Substitutions in a minibinder against the catalytic subunit of molybdopterin synthase

The target, the molybdopterin synthase catalytic subunit from Gammaproteobacteria: MLLTKNIISIESDLLKYEKSKPHLLNSGAKSFFVGSLKEKSYFSDKKLIKMHLDIYPNMTELYLKKIKGIYKNKFELNDLFILHRYGDVKLGDILVLICAWSDTRKKAINGVEAALEDIKYNAPFWKKEYFEDGSCLWVEKNT

The starting binder, 77 residues long: SFEAEDAAMTPADREELRRRVRFLLVLNRRQVEAIEDPAFRRRSRRRARRIERVFRAGGTLSRSLREVMQARVEILQ

This is the structural model for those sequences.
């Protein structure tokens, strides 16, 4: 699973995935990143309370699948997990959870960083920010 | 028709669709420039320029959306 409308849980989503992949138990290192929705918007001084993320059917999933393959190979990872939230996301909810397993800590850390940067730059999510005063704003650029 | 779909939209909905198409065109161009195979990159670059030209000339937004989505899916496969 690469995309979900459901609340992401590190324990239930990442732990469940890791247990389903016995070869990951013998990795020397893993690294993960948790991106969450925060109050501060880069596009408004107003307090952000919610974000809506649209996906583009087929395209968004194909994109995530492709970058998993690219960065798993580039950093020689044992595996790369990516789970991204879409739909209505509340303040404090996890937006993205990325985990890399490898033989060395540098490969795992660098693999997560590279995948995250690719998502920030290239991910086809259409985002709308909602503010406490009832106004909203479509966001065309990731930060 | 695409023209009928565009004409049926409110001005606000049309502007939103225009921004979505522009966003996808930017992403498509980044993806095209990352293609490793030179022949595929050149063909994909020509397709991207064609879609962009029609979009800038005021072509129907629904057609531009479908075309840029199809172009990007082809590259991702």
């Amino acid at each position: 699973m690469l995309l979900t409308k459901n609340i992401i849980s590190i324990e239930s989503d990442l732990l469940k995935y890791e247990k389903s992949k016995p070869h990951l138990l013998n990795s020397g290192a893993k690294s993960f990143f948790v991106g969450s929705l925060k109050e501060k918007s880069y596009f408004s001084d107003k307090k952000l309370i919610k974000m809506h993320l649209d996906i583009y059917p087929n395209m968004t999933e194909l994109y995530l699948k492709k970058i998993k393959g690219i960065y798993k190979n580039k950093f020689e990872l044992n595996d790369l997990f990516i789970l991204h939230r879409y739909g209505d996301v509340k303040l404090g909810d996890i937006l993205v959870l990325i985990c890399a397993w490898s033989d060395t800590r540098k490969k795992a850390i660098n693999g997560v960083e590279a995948a995250l940067e690719d998502i920030k730059y290239n991910a086809p999510f259409w985002k709308k920010e909602y503010f406490e005063d009832g106004s909203c704003l479509w966001v065309e650029k990731n930060t | 028709s695409f023209e009928a779909e565009d004409a049926a939209m409110t001005p606000a909905d049309r502007e939103e669709l225009r921004r979505r198409v522009r966003f996808l065109l930017v992403l498509n161009r980044r993806q095209v420039e990352a293609i490793e195979d030179p022949a595929f990159r050149r063909r994909s670059r020509r397709r991207a320029r064609r879609i962009e030209r029609v979009f800038r000339a005021g072509g129907t937004l629904s057609r531009s959306l479908r075309e840029v989505m199809q172009a990007r899916v082809e590259i991702l496969q």

Binder helix 2 lay across the target's strand residues Asp54, Trp126 and Trp138, reaching Glu140 and the stretch from Tyr121 to Phe125. Binder helix 4 covered the target's Tyr56 and a largely hydrophobic helical face formed by Met59, Leu62, Tyr63 and Lys66. All structures and binding effects described here are computed predictions, not experimental findings.

Step 1. Glu16Ala and Arg20His altered the starting design's helix 2, where Glu16 rested on target Trp138 and Arg20 paired with Asp54 while lying against Trp126. The variant ranked far lower. Ala16 still touched Trp138, and His20 hydrogen-bonded to target Tyr56, but the salt bridge disappeared and binder Phe23 lost contact with Pro124 and Phe125. Histidine, shorter and mostly neutral, was probably a poor partner for Asp54.

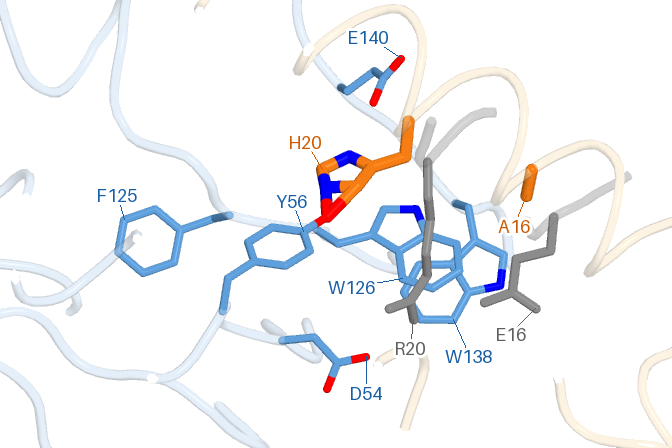
Arg20His and Glu16Ala with target Asp54, Tyr56, Trp126 and Trp138; old side chains are gray, new ones orange and target residues blue. These views use one predicted model apiece and draw its polar contacts as dashes; the text goes by what most predictions agree on, which may be fewer bonds.

Step 2. Arg30Met, Ile75Asp and Leu76Val came together. Arg30 had hydrogen-bonded to the target's Tyr121 backbone, Ile75 had bonded through its own backbone to Lys66, and Leu76 had covered the helical face. This combination ranked far lower, with no reliable docking arrangement. Methionine cannot replace arginine's hydrogen bond and valine has less reach than leucine, so several losses may have added up.

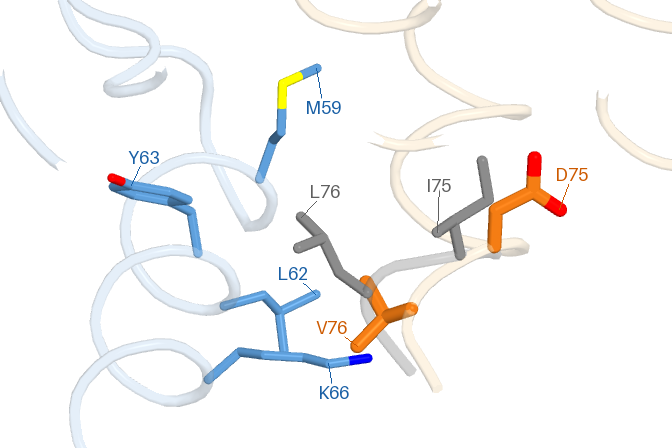
Leu76Val and Ile75Asp, laid onto the earlier pose, with target Met59, Leu62, Tyr63 and Lys66.

Step 3. Glu16Lys, Arg20Phe and Arg30Glu changed the residues touching target Trp138, Asp54 and Tyr121, respectively. Together they were expected to hurt badly, and the binder's placement became uncertain. Two charges were reversed and a salt bridge partner removed, leaving no single culprit.

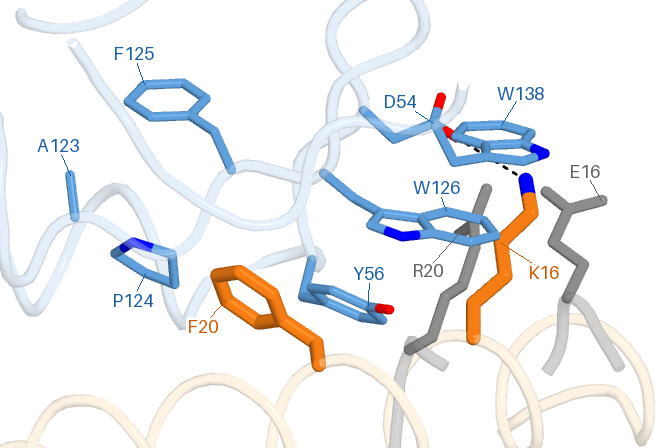
Arg20Phe and Glu16Lys with target Asp54, Tyr56, Trp126 and Trp138.

Step 4. Arg19Ala and Arg20Tyr replaced both arginines flanking target Trp126, which also touched Glu140 and Asp54, respectively. The design ranked far lower and had no dependable pose. Removing two positive charges beside two target carboxylates was a plausible cause.

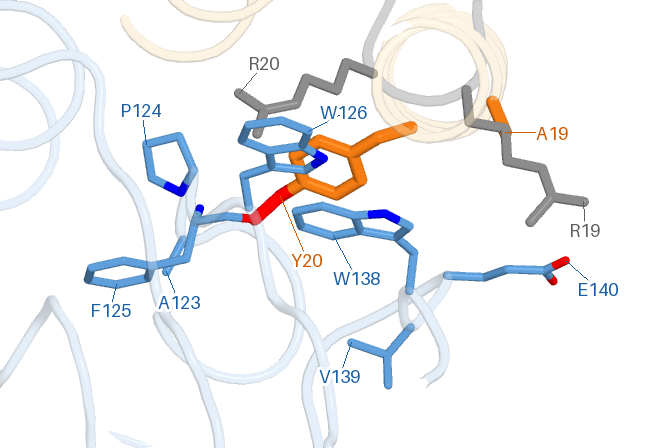
Arg20Tyr and Arg19Ala with target Phe125, Trp126, Trp138 and Glu140.

Step 5. Phe23His was paired with Val73Met. Phe23 had sat against target Pro124, Phe125, Trp126 and Glu140, and Val73 against Met59 and Leu62. The pair ranked higher and became the current lead. His23 hydrogen-bonded to Trp126 and touched Lys141, while Met73 extended its packing to Asn58. Binder Arg20 and Arg30 also gained hydrogen bonds, to Tyr56 and Asn122. A polar ring may have suited this partly polar surface, and a longer hydrophobic chain the helical face, though their contributions were not separated.

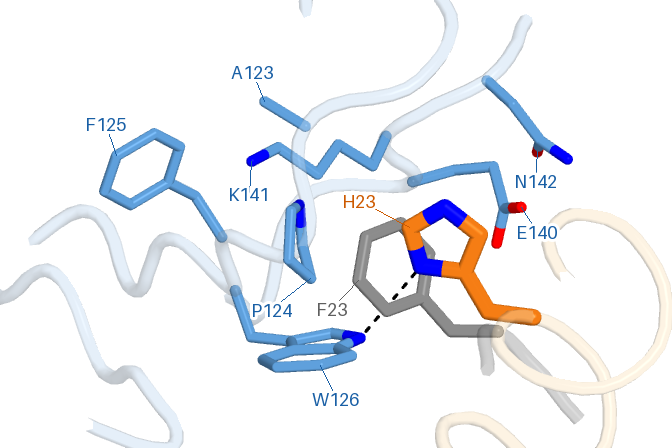
Phe23His with target Pro124, Phe125, Trp126, Glu140 and Lys141.

Step 6. Leu27Gln and Arg72Pro replaced residues packed against target Asn122 and Pro124, and against Met59, respectively. Both together were expected to hurt severely, and no convincing complex emerged. Proline likely disrupted helix 4, while glutamine would have put an amide at a hydrophobic contact.

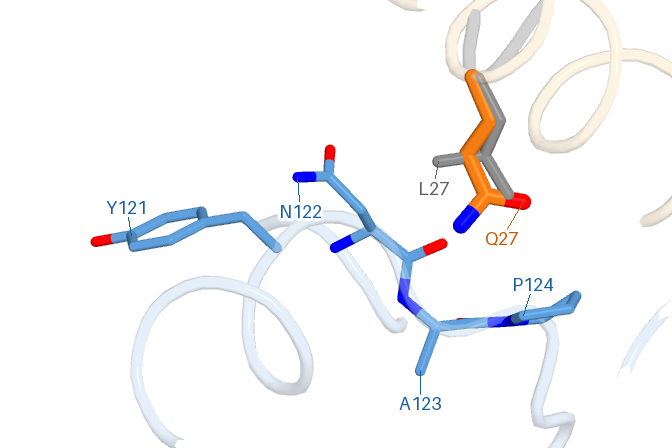
Leu27Gln, laid onto the earlier pose, with target Tyr121, Asn122, Ala123 and Pro124.

Step 7. Ser62Ala, Met69Tyr and Arg72Met all fell in binder helix 4. Ser62 had no steady contact, Met69 touched target Tyr56, and Arg72 touched Met59. The set was expected to help and was carried forward. Tyr69 packed against Tyr56 and Met59 and hydrogen-bonded to the Pro57 backbone, Met72 stayed on Met59, and Ala62 remained off the interface. Binder Arg22 gained a salt bridge to Glu140, although the Arg20–Tyr56 and His23–Trp126 hydrogen bonds were lost. More nonpolar cover for Met59 could explain the gain, as could alanine's preference for helices.

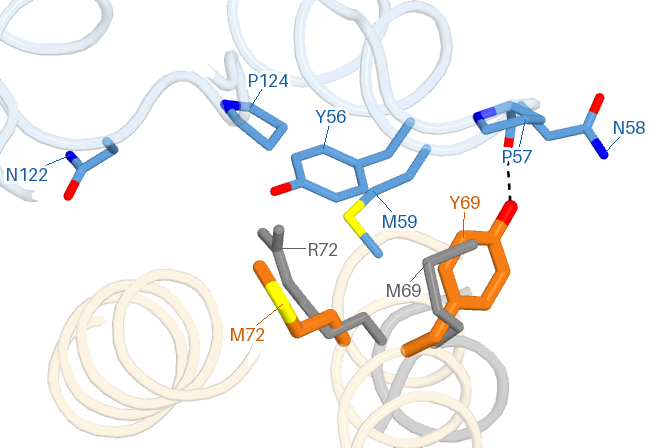
Met69Tyr and Arg72Met with target Tyr56, Pro57, Asn58 and Met59.

Step 8. Phe2Tyr changed a helix 1 residue with no steady target contact, and Leu76Asn one that lay on target Leu62 and Tyr63. The result ranked below the current lead. Tyr2 stayed clear, while Asn76 kept both neighbors and added Lys66. A small amide probably suited this hydrophobic face less well than leucine, even with the added contact.

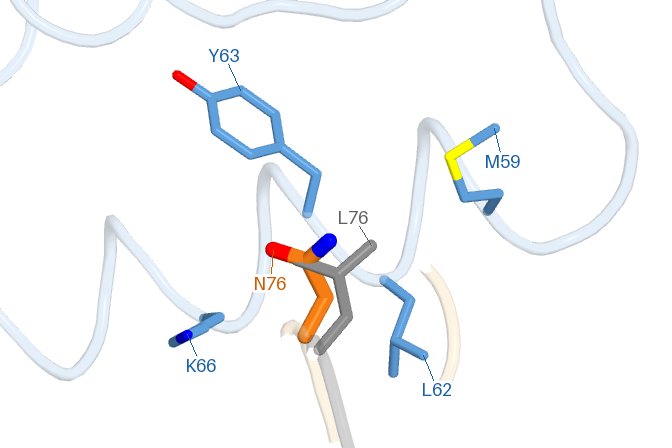
Leu76Asn with target Met59, Leu62, Tyr63 and Lys66.

Step 9. Glu16Trp, Arg20Phe and Met73His placed rings at the contacts with target Trp138, with Asp54 and Trp126, and with Asn58, Met59 and Leu62, respectively. The variant ranked far lower and could not be docked with confidence. Loss of the Asp54 salt bridge was again a suspect, though the other substitutions could also have contributed.

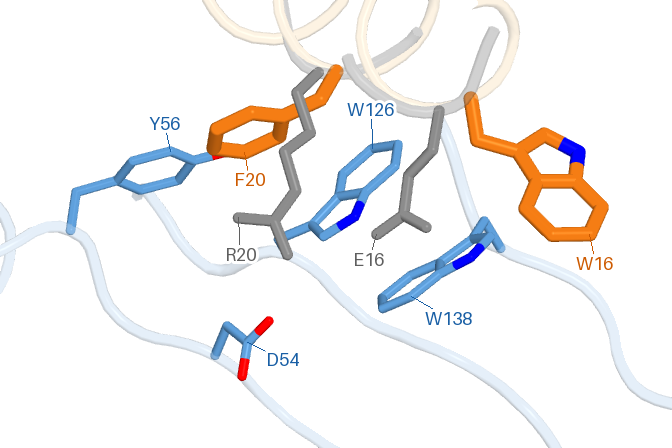
Glu16Trp and Arg20Phe, laid onto the earlier pose, with target Asp54, Tyr56, Trp126 and Trp138.

Step 10. Phe2Ile, away from the interface, accompanied Leu24Tyr, whose leucine touched target Tyr56. These were expected to hurt considerably. Tyr24 reached both Tyr56 and Pro124, but binder His23 exchanged its hydrogen bond to Asn142 for one to the Phe125 backbone, and Arg19 lost its packing on Glu140. The larger ring may have displaced helix 2, although an effect of Ile2 on the fold could not be excluded.

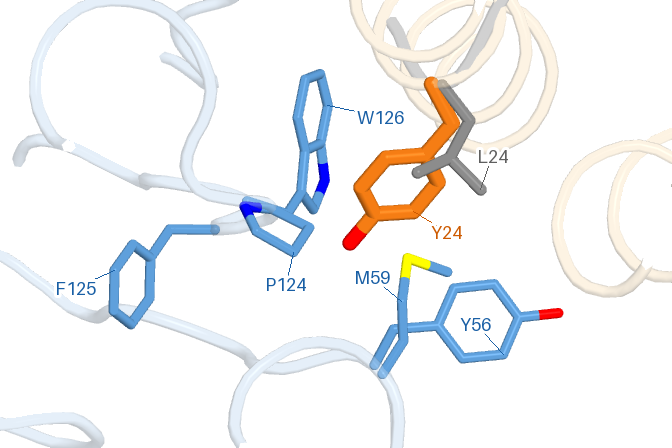
Leu24Tyr with target Tyr56, Met59, Pro124 and Trp126.

Step 11. Arg19His and Leu76Gln came next. Arg19 had packed on target Trp126 and formed a salt bridge with Glu140, and Leu76 had covered Leu62 and Tyr63. The pair ranked far lower. His19 touched Trp126 and Trp138 and hydrogen-bonded to Glu140, but Gln76 only grazed the helical face. The binder's His23–Asn142 and Ile75–Lys66 bonds to the target also vanished. As in step 8, a polar residue at 76 seemed a poor substitute for leucine.

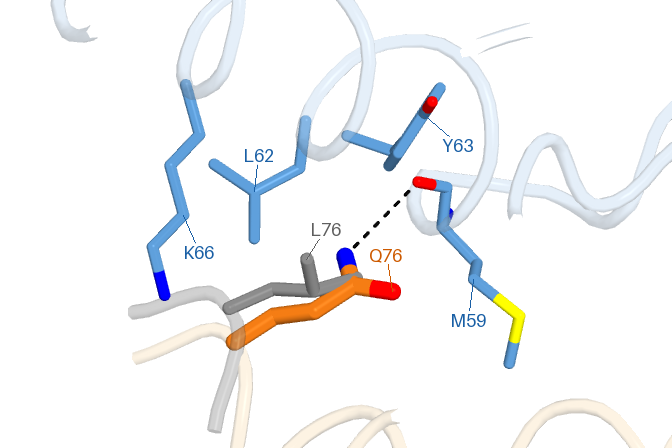
Leu76Gln with target Met59, Leu62, Tyr63 and Lys66.

Step 12. Arg19Met removed a charge beside target Trp126 and Glu140, while Tyr69Glu replaced the ring contacting Tyr56, Pro57 and Met59. The ranking was essentially unchanged, and the current lead stayed. Met19 packed against Trp126, Trp138 and Glu140, whereas Glu69 hardly engaged the target. Either the lost interactions were dispensable, or methionine's packing offset them.

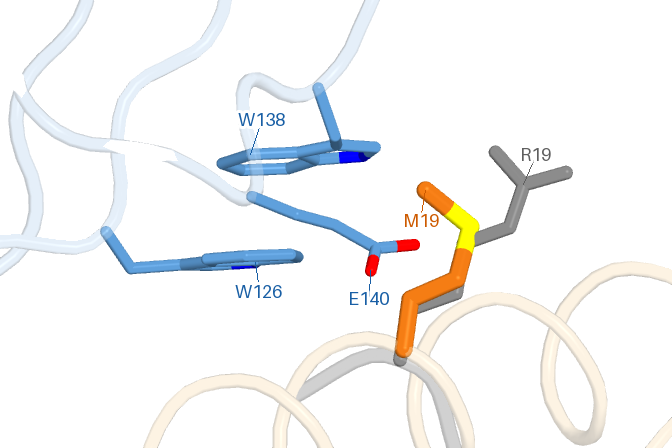
Arg19Met with target Trp126, Trp138 and Glu140.

Step 13. Arg19Asp reversed the charge facing target Glu140, and Leu27Asn changed the residue on Asn122 and Pro124. A large drop in rank followed. Asp19 still touched Trp126 but sat close to Glu140, and Asn27 merely brushed its site. Binder His23 lost its bond to Asn142, and Leu76 its contact with Leu62. Charge repulsion and poorer hydrophobic packing were both likely costs.

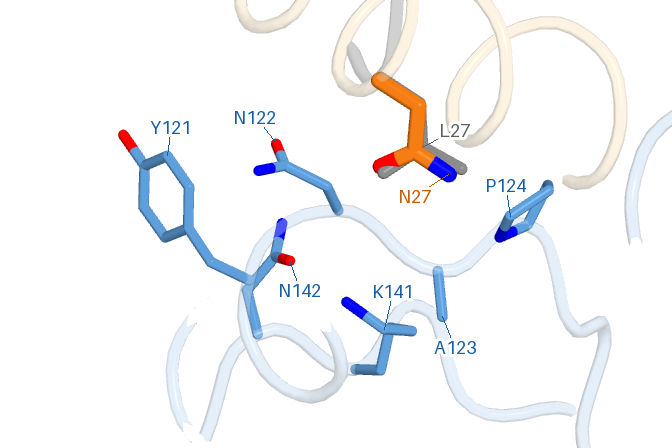
Leu27Asn with target Tyr121, Asn122, Ala123 and Pro124.

Step 14. Glu16Leu, Arg22Glu and Arg30Ile altered the contact with target Trp138, a salt bridge to Glu140 and the hydrogen bond to the Tyr121 backbone. They were expected to hurt substantially. Leu16 remained on Trp138, but Glu22 had no steady partner, Ile30 scarcely reached the target, and binder His23 lost Glu140 and Asn142. Giving up both arginines' polar interactions probably loosened helix 2.

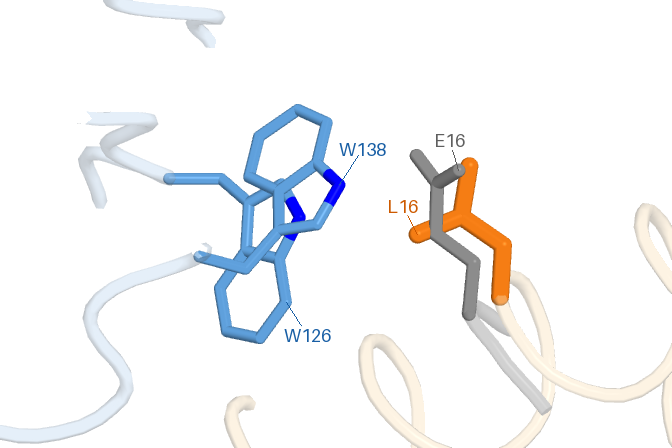
Glu16Leu with target Trp126 and Trp138.

Step 15. Leu27Tyr, at target Asn122 and Pro124, was combined with Tyr69Glu, at Tyr56, Pro57 and Met59. This design ranked far below the current lead. Tyr27 hydrogen-bonded to the Ala123 backbone and Asn142, while binder His23 left Asn142 for Tyr56 and the Phe125 backbone. Glu69 retained only Met59. Because Tyr69Glu had been tolerated in step 12, albeit with another partner, suspicion fell on the bulk of Tyr27, despite its new bonds.

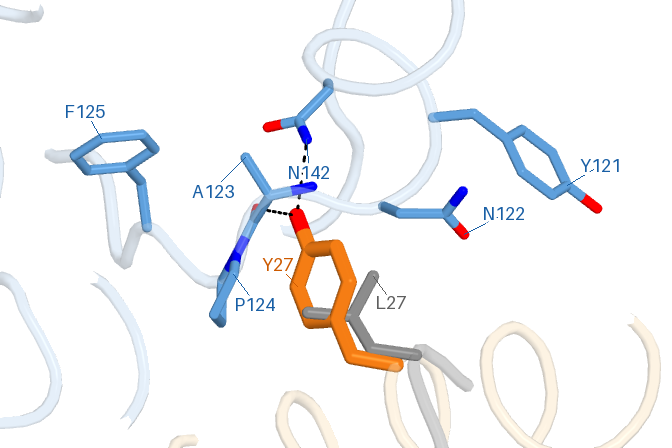
Leu27Tyr with target Asn122, Ala123, Pro124 and Asn142.

Step 16. Asp13Glu and Leu17Lys changed two helix 2 residues with no steady target contact. The variant ranked higher and became the current lead. Neither new side chain engaged the target, so contacts did not explain the gain. Glutamate and lysine four residues apart can pair along a helix, which may have stabilized it.

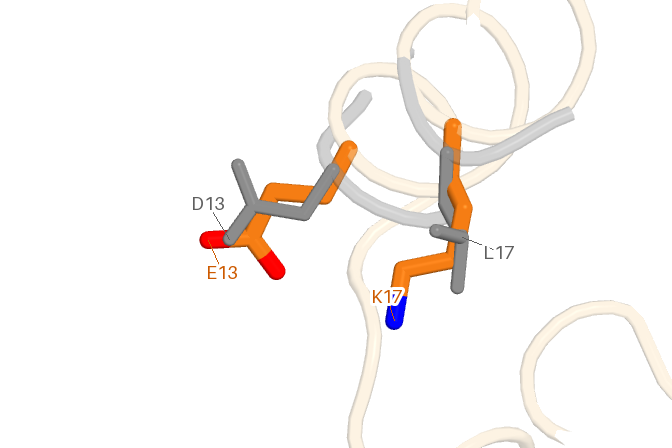
Asp13Glu and Leu17Lys, with no target residue close enough to be drawn.

The best design was that of step 16, which ranked far above the start and had a confidently predicted interface. It carried Asp13Glu, Leu17Lys, Phe23His, Ser62Ala, Met69Tyr, Arg72Met and Val73Met.

Its sequence: SFEAEDAAMTPAEREEKRRRVRHLLVLNRRQVEAIEDPAFRRRSRRRARRIERVFRAGGTLARSLREVYQAMMEILQ

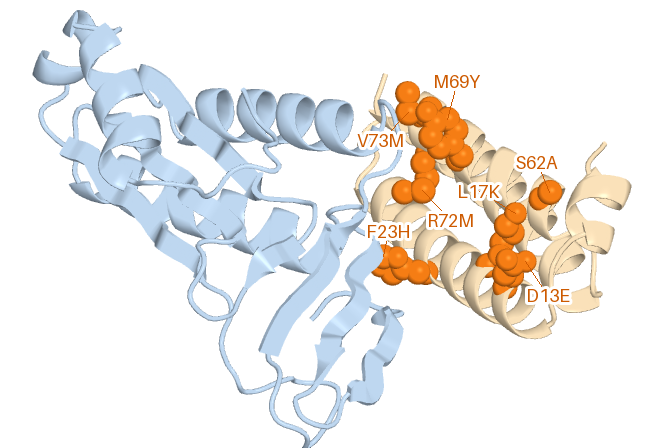
The final complex, with the target pale blue, the binder pale orange and side chains that differ from the start as orange spheres.

Since every step combined substitutions, the preferences at individual positions remain inferences. On binder helix 2, the predictions favor Arg20 for target Asp54, Arg22 for Glu140 and Arg30 for the Tyr121 backbone. They also favor keeping Glu16 at Trp138, histidine at 23 between Trp126 and Asn142, and leucines at 24 and 27 against Tyr56 and Pro124. Position 19 appears to accept a long chain, arginine or methionine, across Trp126.

On binder helix 4, the predictions favor hydrophobic cover for the target's Met59, Leu62 and Tyr63, supplied by Met72, Met73 and Leu76, with the Ile75 backbone bonded to Lys66. Tyr69 fits beside them but may be replaceable. They argue against removing Arg20 or Arg30, acidic residues facing Glu140, amides at 27 or 76, tyrosine at 24 or 27, and proline within helix 4.